The starting design is a 70-residue minibinder that lays two helices across the strands of its target, a CspA-family cold shock protein from Tardiphaga. Every structure and every effect on binding described here is computed rather than measured.

Target sequence: MSDNLTNDGTVFIDGIQAGPVFYWLTLVEETGSVIAEGCISASEELMLRIAASEQVKLQLDEGPTFSLEIEGGASGTRWIRLSKL

Starting binder sequence: MDLVELLKEIRKVLHKLFDEIAKLLFKAAKEKRDEGDDDADIIDEIADIFMKSYRYLRKQLNKIIKELEQ

Predicted starting complex, target first:
């Protein structure tokens, strides 16, 4: 299995579908709930909504959904971590 | 090598290149941010350029390959 994941995905804010993102993720081996880190790219409007929210989830391309946390970045690309729900 | 096969090989090379660039940018941005170095902002902007460019190229290659396979 590749050690990275790159595709289009869907962001949900407070359980409501908010829009598409493009992600680049590296899988991580940790003892906690964090499963991946990397970045997402989206429109600046969507990114502002993501950054302002505490309950953000990312559904990978036709795949599982994870909790998303912003770690940094600017404009339409942000560094993120994904955690098990 | 036929055309579809060529384009699929180019897509693989492009993905490998992007993956390596993204790893460098991720590592550099994190290091600069941890140090409080304002260069992290520049690296973030470079990453935005690469993310948008790669997404576009990937989409166009996938579209062309799909059209040729029908």
């Amino acid at each position: 299995m590749s050690d990275n994941l790159t595709n289009d995905g869907t962001v949900f804010i407070d359980g409501i579908q908010a829009g598409p993102v493009f992600y680049w993720l590296t899988l991580v081996e940790e003892t906690g709930s964090v499963i991946a880190e990397g970045c997402i790219s989206a429109s600046e409007e969507l990114m502002l909504r993501i950054a302002a929210s505490e309950q953000v989830k990312l559904q990978l391309d036709e795949g599982p959904t994870f909790s998303l946390e912003i770690e940094g970045g600017a404009s339409g690309t942000r560094w993120i971590r994904l955690s098990k729900l | 090598m036929d055309l579809v096969e060529l384009l699929k090989e180019i897509r693989k090379v492009l993905h490998k290149l992007f993956d390596e660039i993204a790893k460098l940018l991720f590592k550099a941005a994190k290091e600069k941010r941890d140090e409080g170095d304002d260069d992290a902002d520049i690296i973030d902007e470079i990453a935005d350029i690469f993310m948008k460019s790669y997404r576009y190229l990937r989409k166009q290659l996938n579209k062309i390959i799909k059209e040729l396979e029908q």

On the binder's first helix, F18, A22, K23 and F26 gather around target W24, while F26 and A29 meet target W79. On the second, M51 rests among several strand residues, flanked by the polar contacts of binder D44 and D48 on one side and R55 and R58 on the other. Mutations always refer to the binder, and each design is built from and compared with the incumbent, the best design so far.

## Design 1: R55L

R55L leaves predicted binding essentially unchanged. Leucine gives up the salt bridge to target D8 but still lies against target F22, which suggests that this charge pair is dispensable. The starting design remains the incumbent.

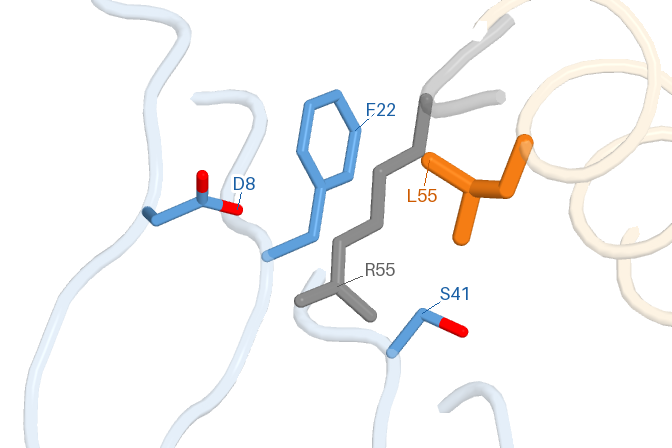
R55L beside target D8, F22 and S41, with the old side chain in gray, the new one in orange and target residues in blue. Here and below, any dashes link polar atoms that lie close in one sampled model; the discussion ignores those that don't recur across predictions.

## Design 2: A22Y/A29I

A22Y/A29I scores below the incumbent. Both larger side chains keep their tryptophan partners, and the tyrosine also reaches target C39. However, binder D19 loses its hydrogen bond to target W24, so the added bulk may disturb the first helix's fit.

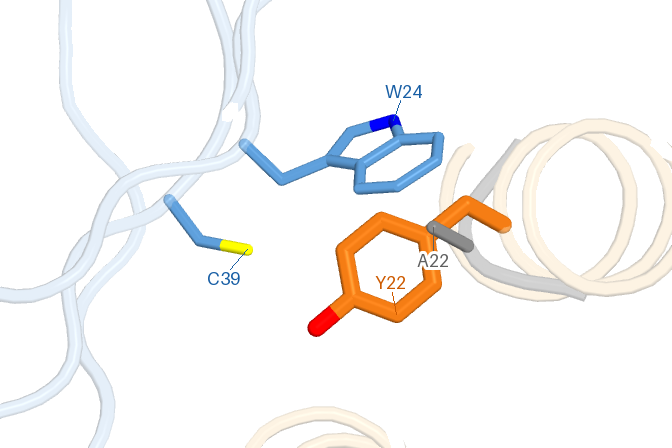
A22Y with target W24 and C39.

## Design 3: D44Q/D48K

With D44Q/D48K, predicted affinity falls sharply, and no reliable bound arrangement emerges. In the incumbent, D44 hydrogen-bonds to target W79, and D48 to target S75 and T77. Lysine cannot accept hydrogen bonds as aspartate does, a plausible cause, though either mutation could be responsible.

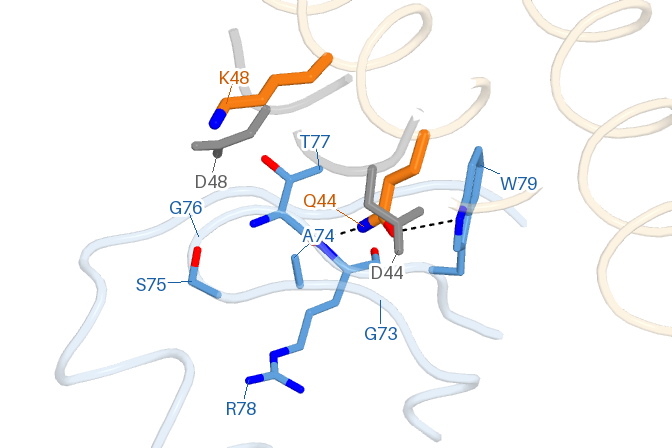
D44Q/D48K beside the target stretch from G73 to W79.

## Design 4: F18N/K52S

F18N/K52S is predicted to bind more weakly. Asparagine still touches target W24 and adds a hydrogen bond to it, but offers much less nonpolar surface than phenylalanine. Serine loses only a glancing contact with target S41, making the missing ring the likelier explanation.

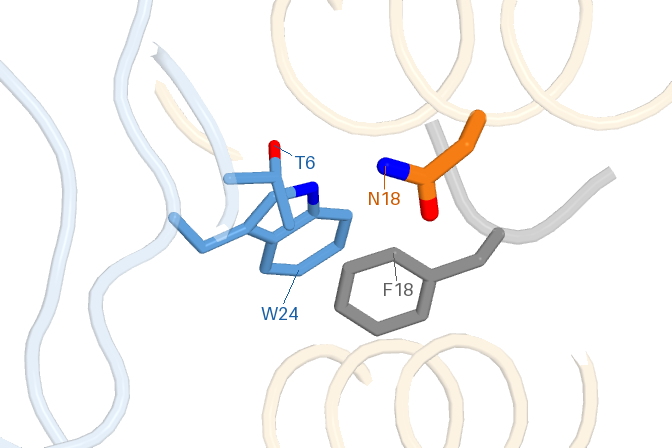
F18N with target T6 and W24.

## Design 5: R58N

R58N scores far below the incumbent. Arginine lies against target N7 and hydrogen-bonds to it, whereas the mutant cannot be placed with confidence. Asparagine is polar too, but is probably too short to make the same connection from the second helix.

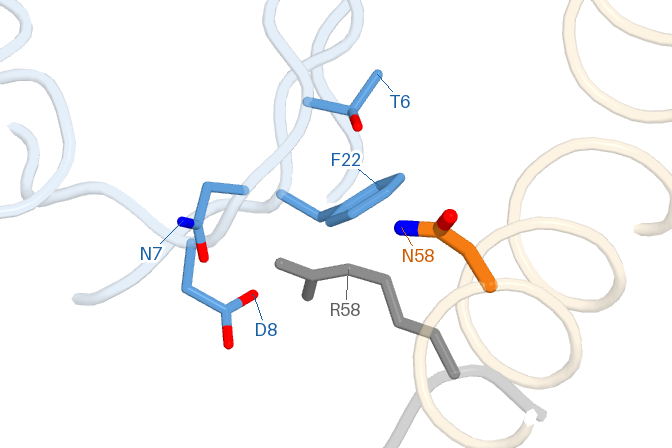
R58N near target T6, N7, D8 and F22.

## Design 6: D48Y/R55H/R58Q

Predicted binding is far weaker for D48Y/R55H/R58Q, and the binder's placement becomes uncertain. The side chains that bond to target T77, D8 and N7 all change together. Losing binder R58 might suffice, given design 5, but the effects cannot be separated.

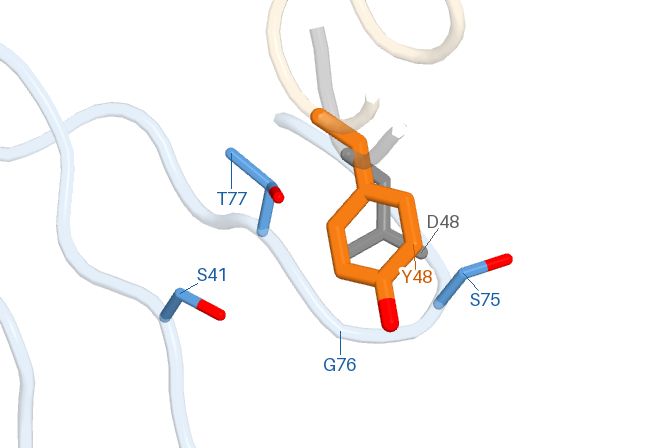
D48Y with target S41, S75, G76 and T77.

## Design 7: F18A/D48I/R58M

F18A/D48I/R58M is predicted to bind much more weakly, with no dependable model of the complex. Alanine removes a ring from beside target W24, while isoleucine and methionine cannot reproduce the hydrogen bonds to target T77 and N7. Hydrophobic surface seems a poor substitute at these polar sites.

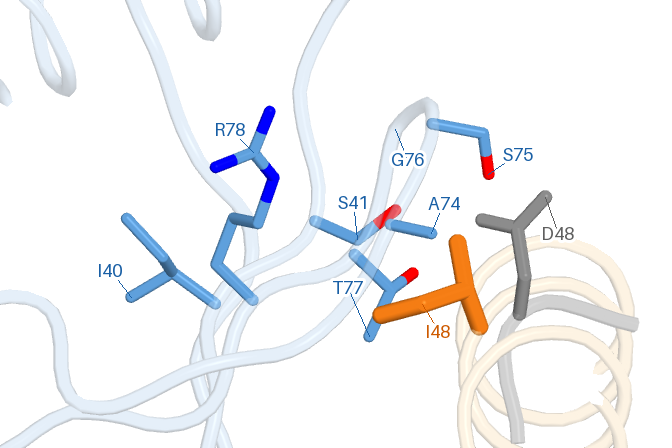
D48I laid onto the earlier design's pose, near target S41, S75, G76 and T77.

## Design 8: M51D

M51D makes predicted affinity fall steeply. Methionine nestles among target F22, Y23, W24, C39, I40 and S41, and with aspartate no convincing complex is found. A short, charged side chain would probably underfill this largely nonpolar site and pay heavily for shedding its water.

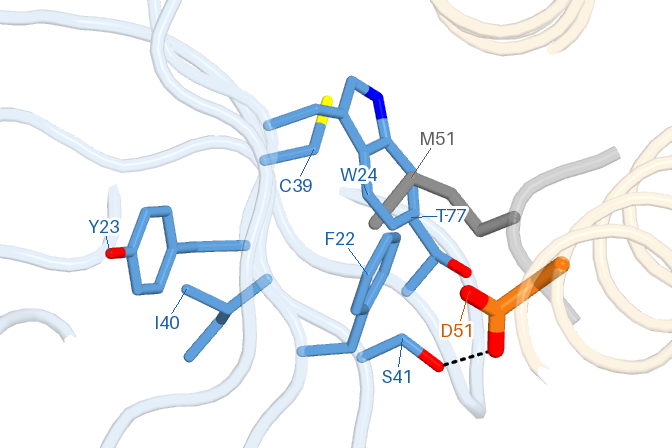
M51D among target F22, Y23, W24, C39, I40 and S41.

## Design 9: F26H

F26H scores above the incumbent. Histidine keeps phenylalanine's contacts with target W24, E37 and W79, losing the one with G38. A smaller, more polar ring may suit a site shared by tryptophans and a glutamate, although no new contact explains the gain. F26H is carried forward.

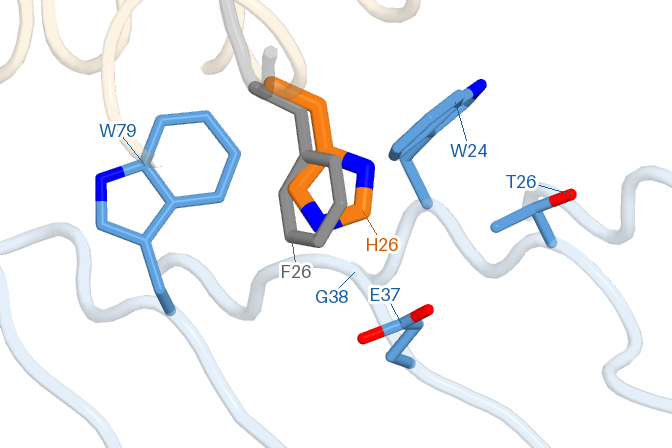
F26H with target W24, E37, G38 and W79.

## Design 10: H26F/M51V

For H26F/M51V, predicted binding is much weaker. The first mutation undoes the previous gain. Valine touches target F22, C39 and T77 but misses Y23, W24, I40 and S41, and several contacts with target W79 also disappear. Its short, branched side chain apparently lacks the reach this central site needs.

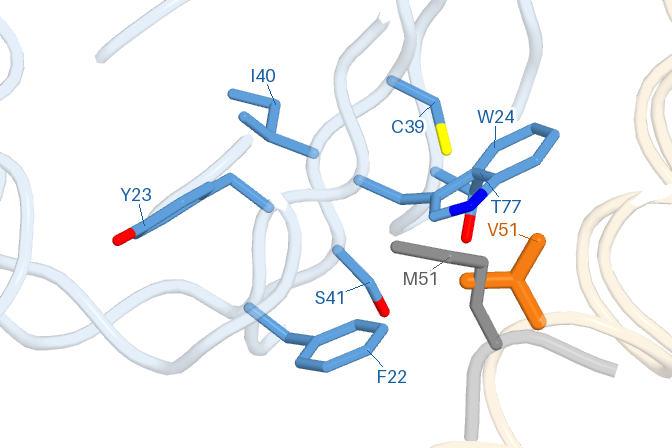
M51V among target F22, W24, C39, S41 and T77.

## Design 11: L25R

Predicted affinity falls with L25R. Leucine, on the first helix, only grazes target W79, and arginine finds no lasting partner. The effect may be indirect, since binder H26 loses touch with target E37, and binder A47 with target W79.

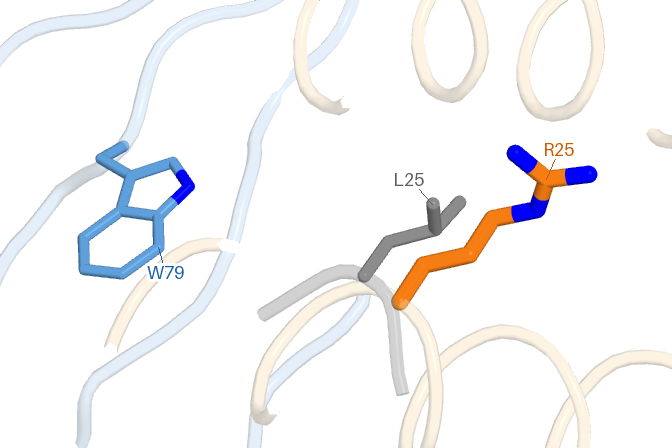
L25R near target W79.

## Design 12: L25E/H26Y/R55K

L25E/H26Y/R55K scores far below the incumbent. Glutamate meets target W79, and tyrosine hydrogen-bonds to target E37 and E71 but leaves W24. Lysine fails to keep the salt bridge to target D8, and binder R58 loses its hydrogen bond to target N7. The new bonds apparently do not repay these losses.

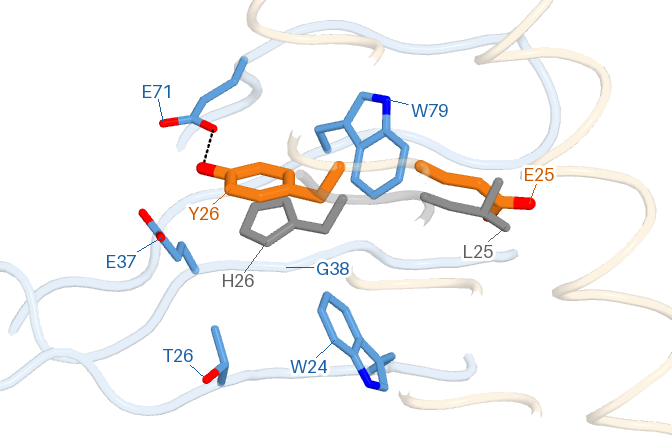
H26Y and L25E with target W24, E37, E71 and W79.

## Design 13: D19V/K52S/R55M

D19V/K52S/R55M is predicted to bind far more weakly and yields no trustworthy placement. Valine cannot supply aspartate's hydrogen bond to target W24. Because binder K52 is peripheral and position 55 tolerates leucine, D19V is the leading suspect, though it is not tested alone.

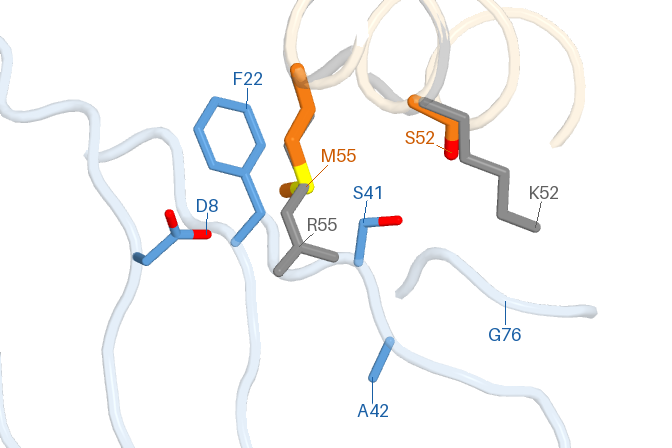
R55M and K52S laid onto the earlier design's pose, near target D8, F22, S41 and G76.

## Design 14: A22W/H26M/A47L

With A22W/H26M/A47L, predicted binding is weaker. Tryptophan and leucine both extend to target C39, but methionine loses histidine's contact with target W24. As in design 2, a large ring at position 22 coincides with loss of the hydrogen bond from binder D19 to target W24, suggesting crowding.

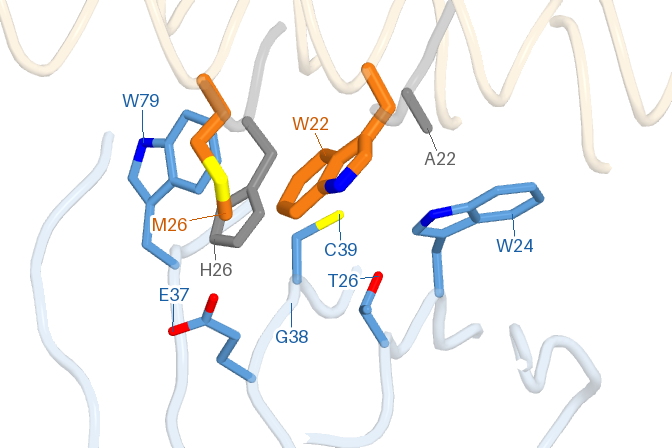
H26M and A22W with target W24, E37, C39 and W79.

## Design 15: K23T/K52S

Predicted affinity rises with K23T/K52S. Where lysine rests on target W24, threonine only brushes it and target N4. Serine drops the faint contacts with target S41 and G76. The contacts do not explain the improvement, and neither mutation can be credited alone. Both join F26H in the incumbent.

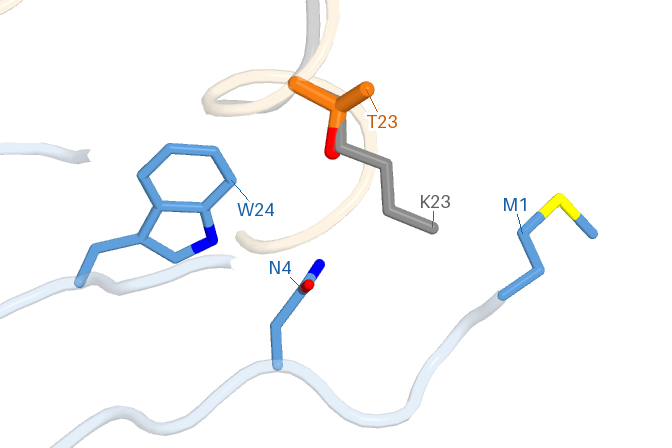
K23T near target M1, N4 and W24.

## Design 16: D19E

D19E scores below the incumbent. Glutamate keeps the hydrogen bonds to target N4 and W24 and adds one to T6, so the contacts alone would suggest a gain. One possibility is that the longer, more flexible side chain fits less comfortably.

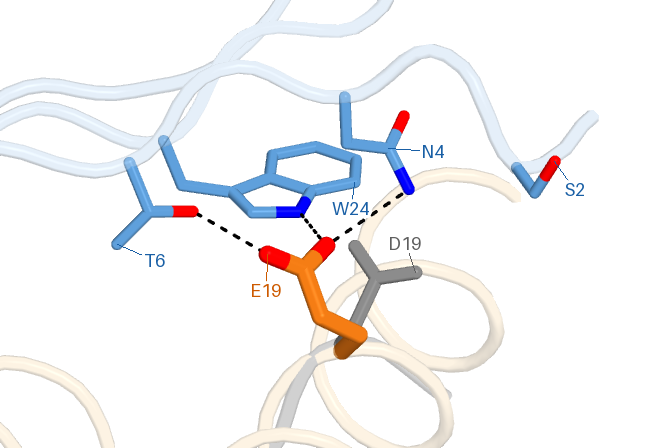
D19E with target S2, N4, T6 and W24.

## Design 17: H15T/I21V

H15T/I21V is predicted to bind much more weakly. Histidine only skims target T6, and neither I21 nor either replacement touches the target consistently. Binder M51 loses contact with target Y23 and I40, hinting at a shift in how the helices sit, but direct contacts do not account for so large a drop.

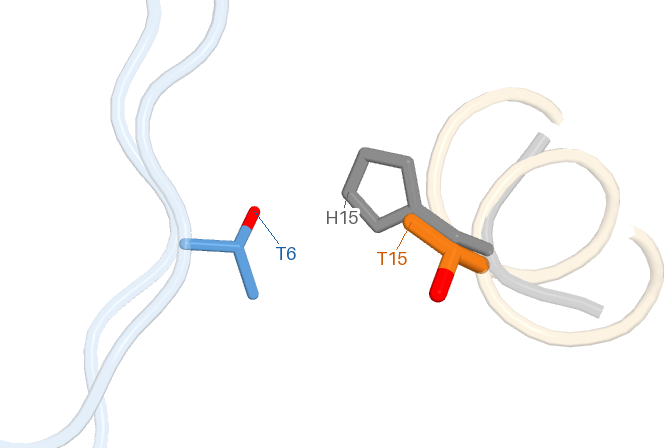
H15T near target T6.

## Design 18: D19N/A47M/R55S

D19N/A47M/R55S is predicted to bind more tightly. Asparagine stays against target N4 and hydrogen-bonds to T6 in place of N4 and W24. Methionine extends alanine's contact with target W79 to W24 and C39, while serine keeps target F22 and gives up the salt bridge to D8. Fuller packing between the tryptophans is a reasonable explanation, though no mutation is isolated. All three are kept.

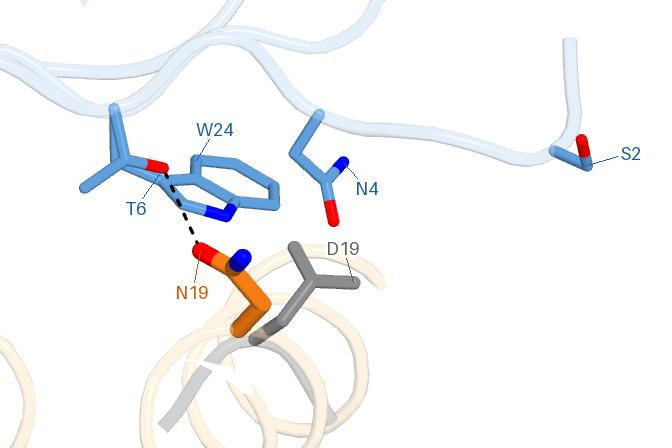
D19N with target S2, N4, T6 and W24.

## The final design

Design 18 is the best overall. It carries D19N/K23T/F26H/A47M/K52S/R55S, scores far above the starting design, and has a confidently predicted interface.

Final binder sequence: MDLVELLKEIRKVLHKLFNEIATLLHKAAKEKRDEGDDDADIIDEIMDIFMSSYSYLRKQLNKIIKELEQ

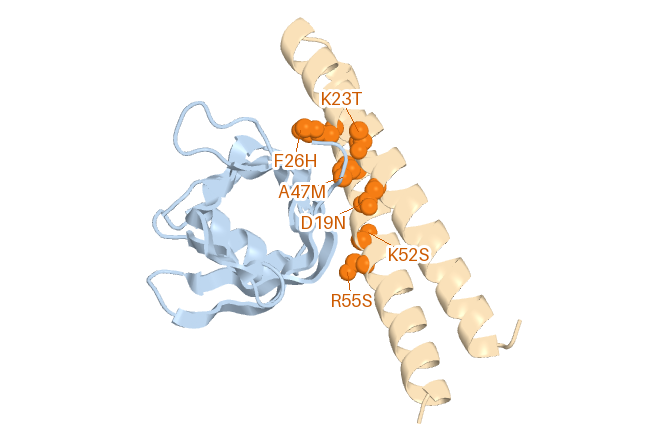
The final complex, with the target in pale blue, the binder in pale orange and side chains that differ from the start as orange spheres.

The predictions favor a binder that covers target F22, W24, C39 and W79 with well-fitted, mostly nonpolar side chains. Methionine at binder position 51 is central, and a second at 47 appears to complement it. On the first helix, histidine is preferred to phenylalanine at 26, and designs with combined mutations point toward an aromatic ring at 18 and a small residue at 22.

Around this core, the predictions favor specific polar partners: binder R58 reaching target N7 and D8, binder D44 and D48 bonding to target W79 and T77, and a short hydrogen-bonding side chain at 19. Binder positions 23, 52 and 55 can do without their positive charges. The changes to avoid are shortening or charging position 51, shortening 58, crowding 22 and replacing the aspartate pair. Binder H15, I21 and L25 are also best retained, since designs that alter them score lower despite their limited contact with the target.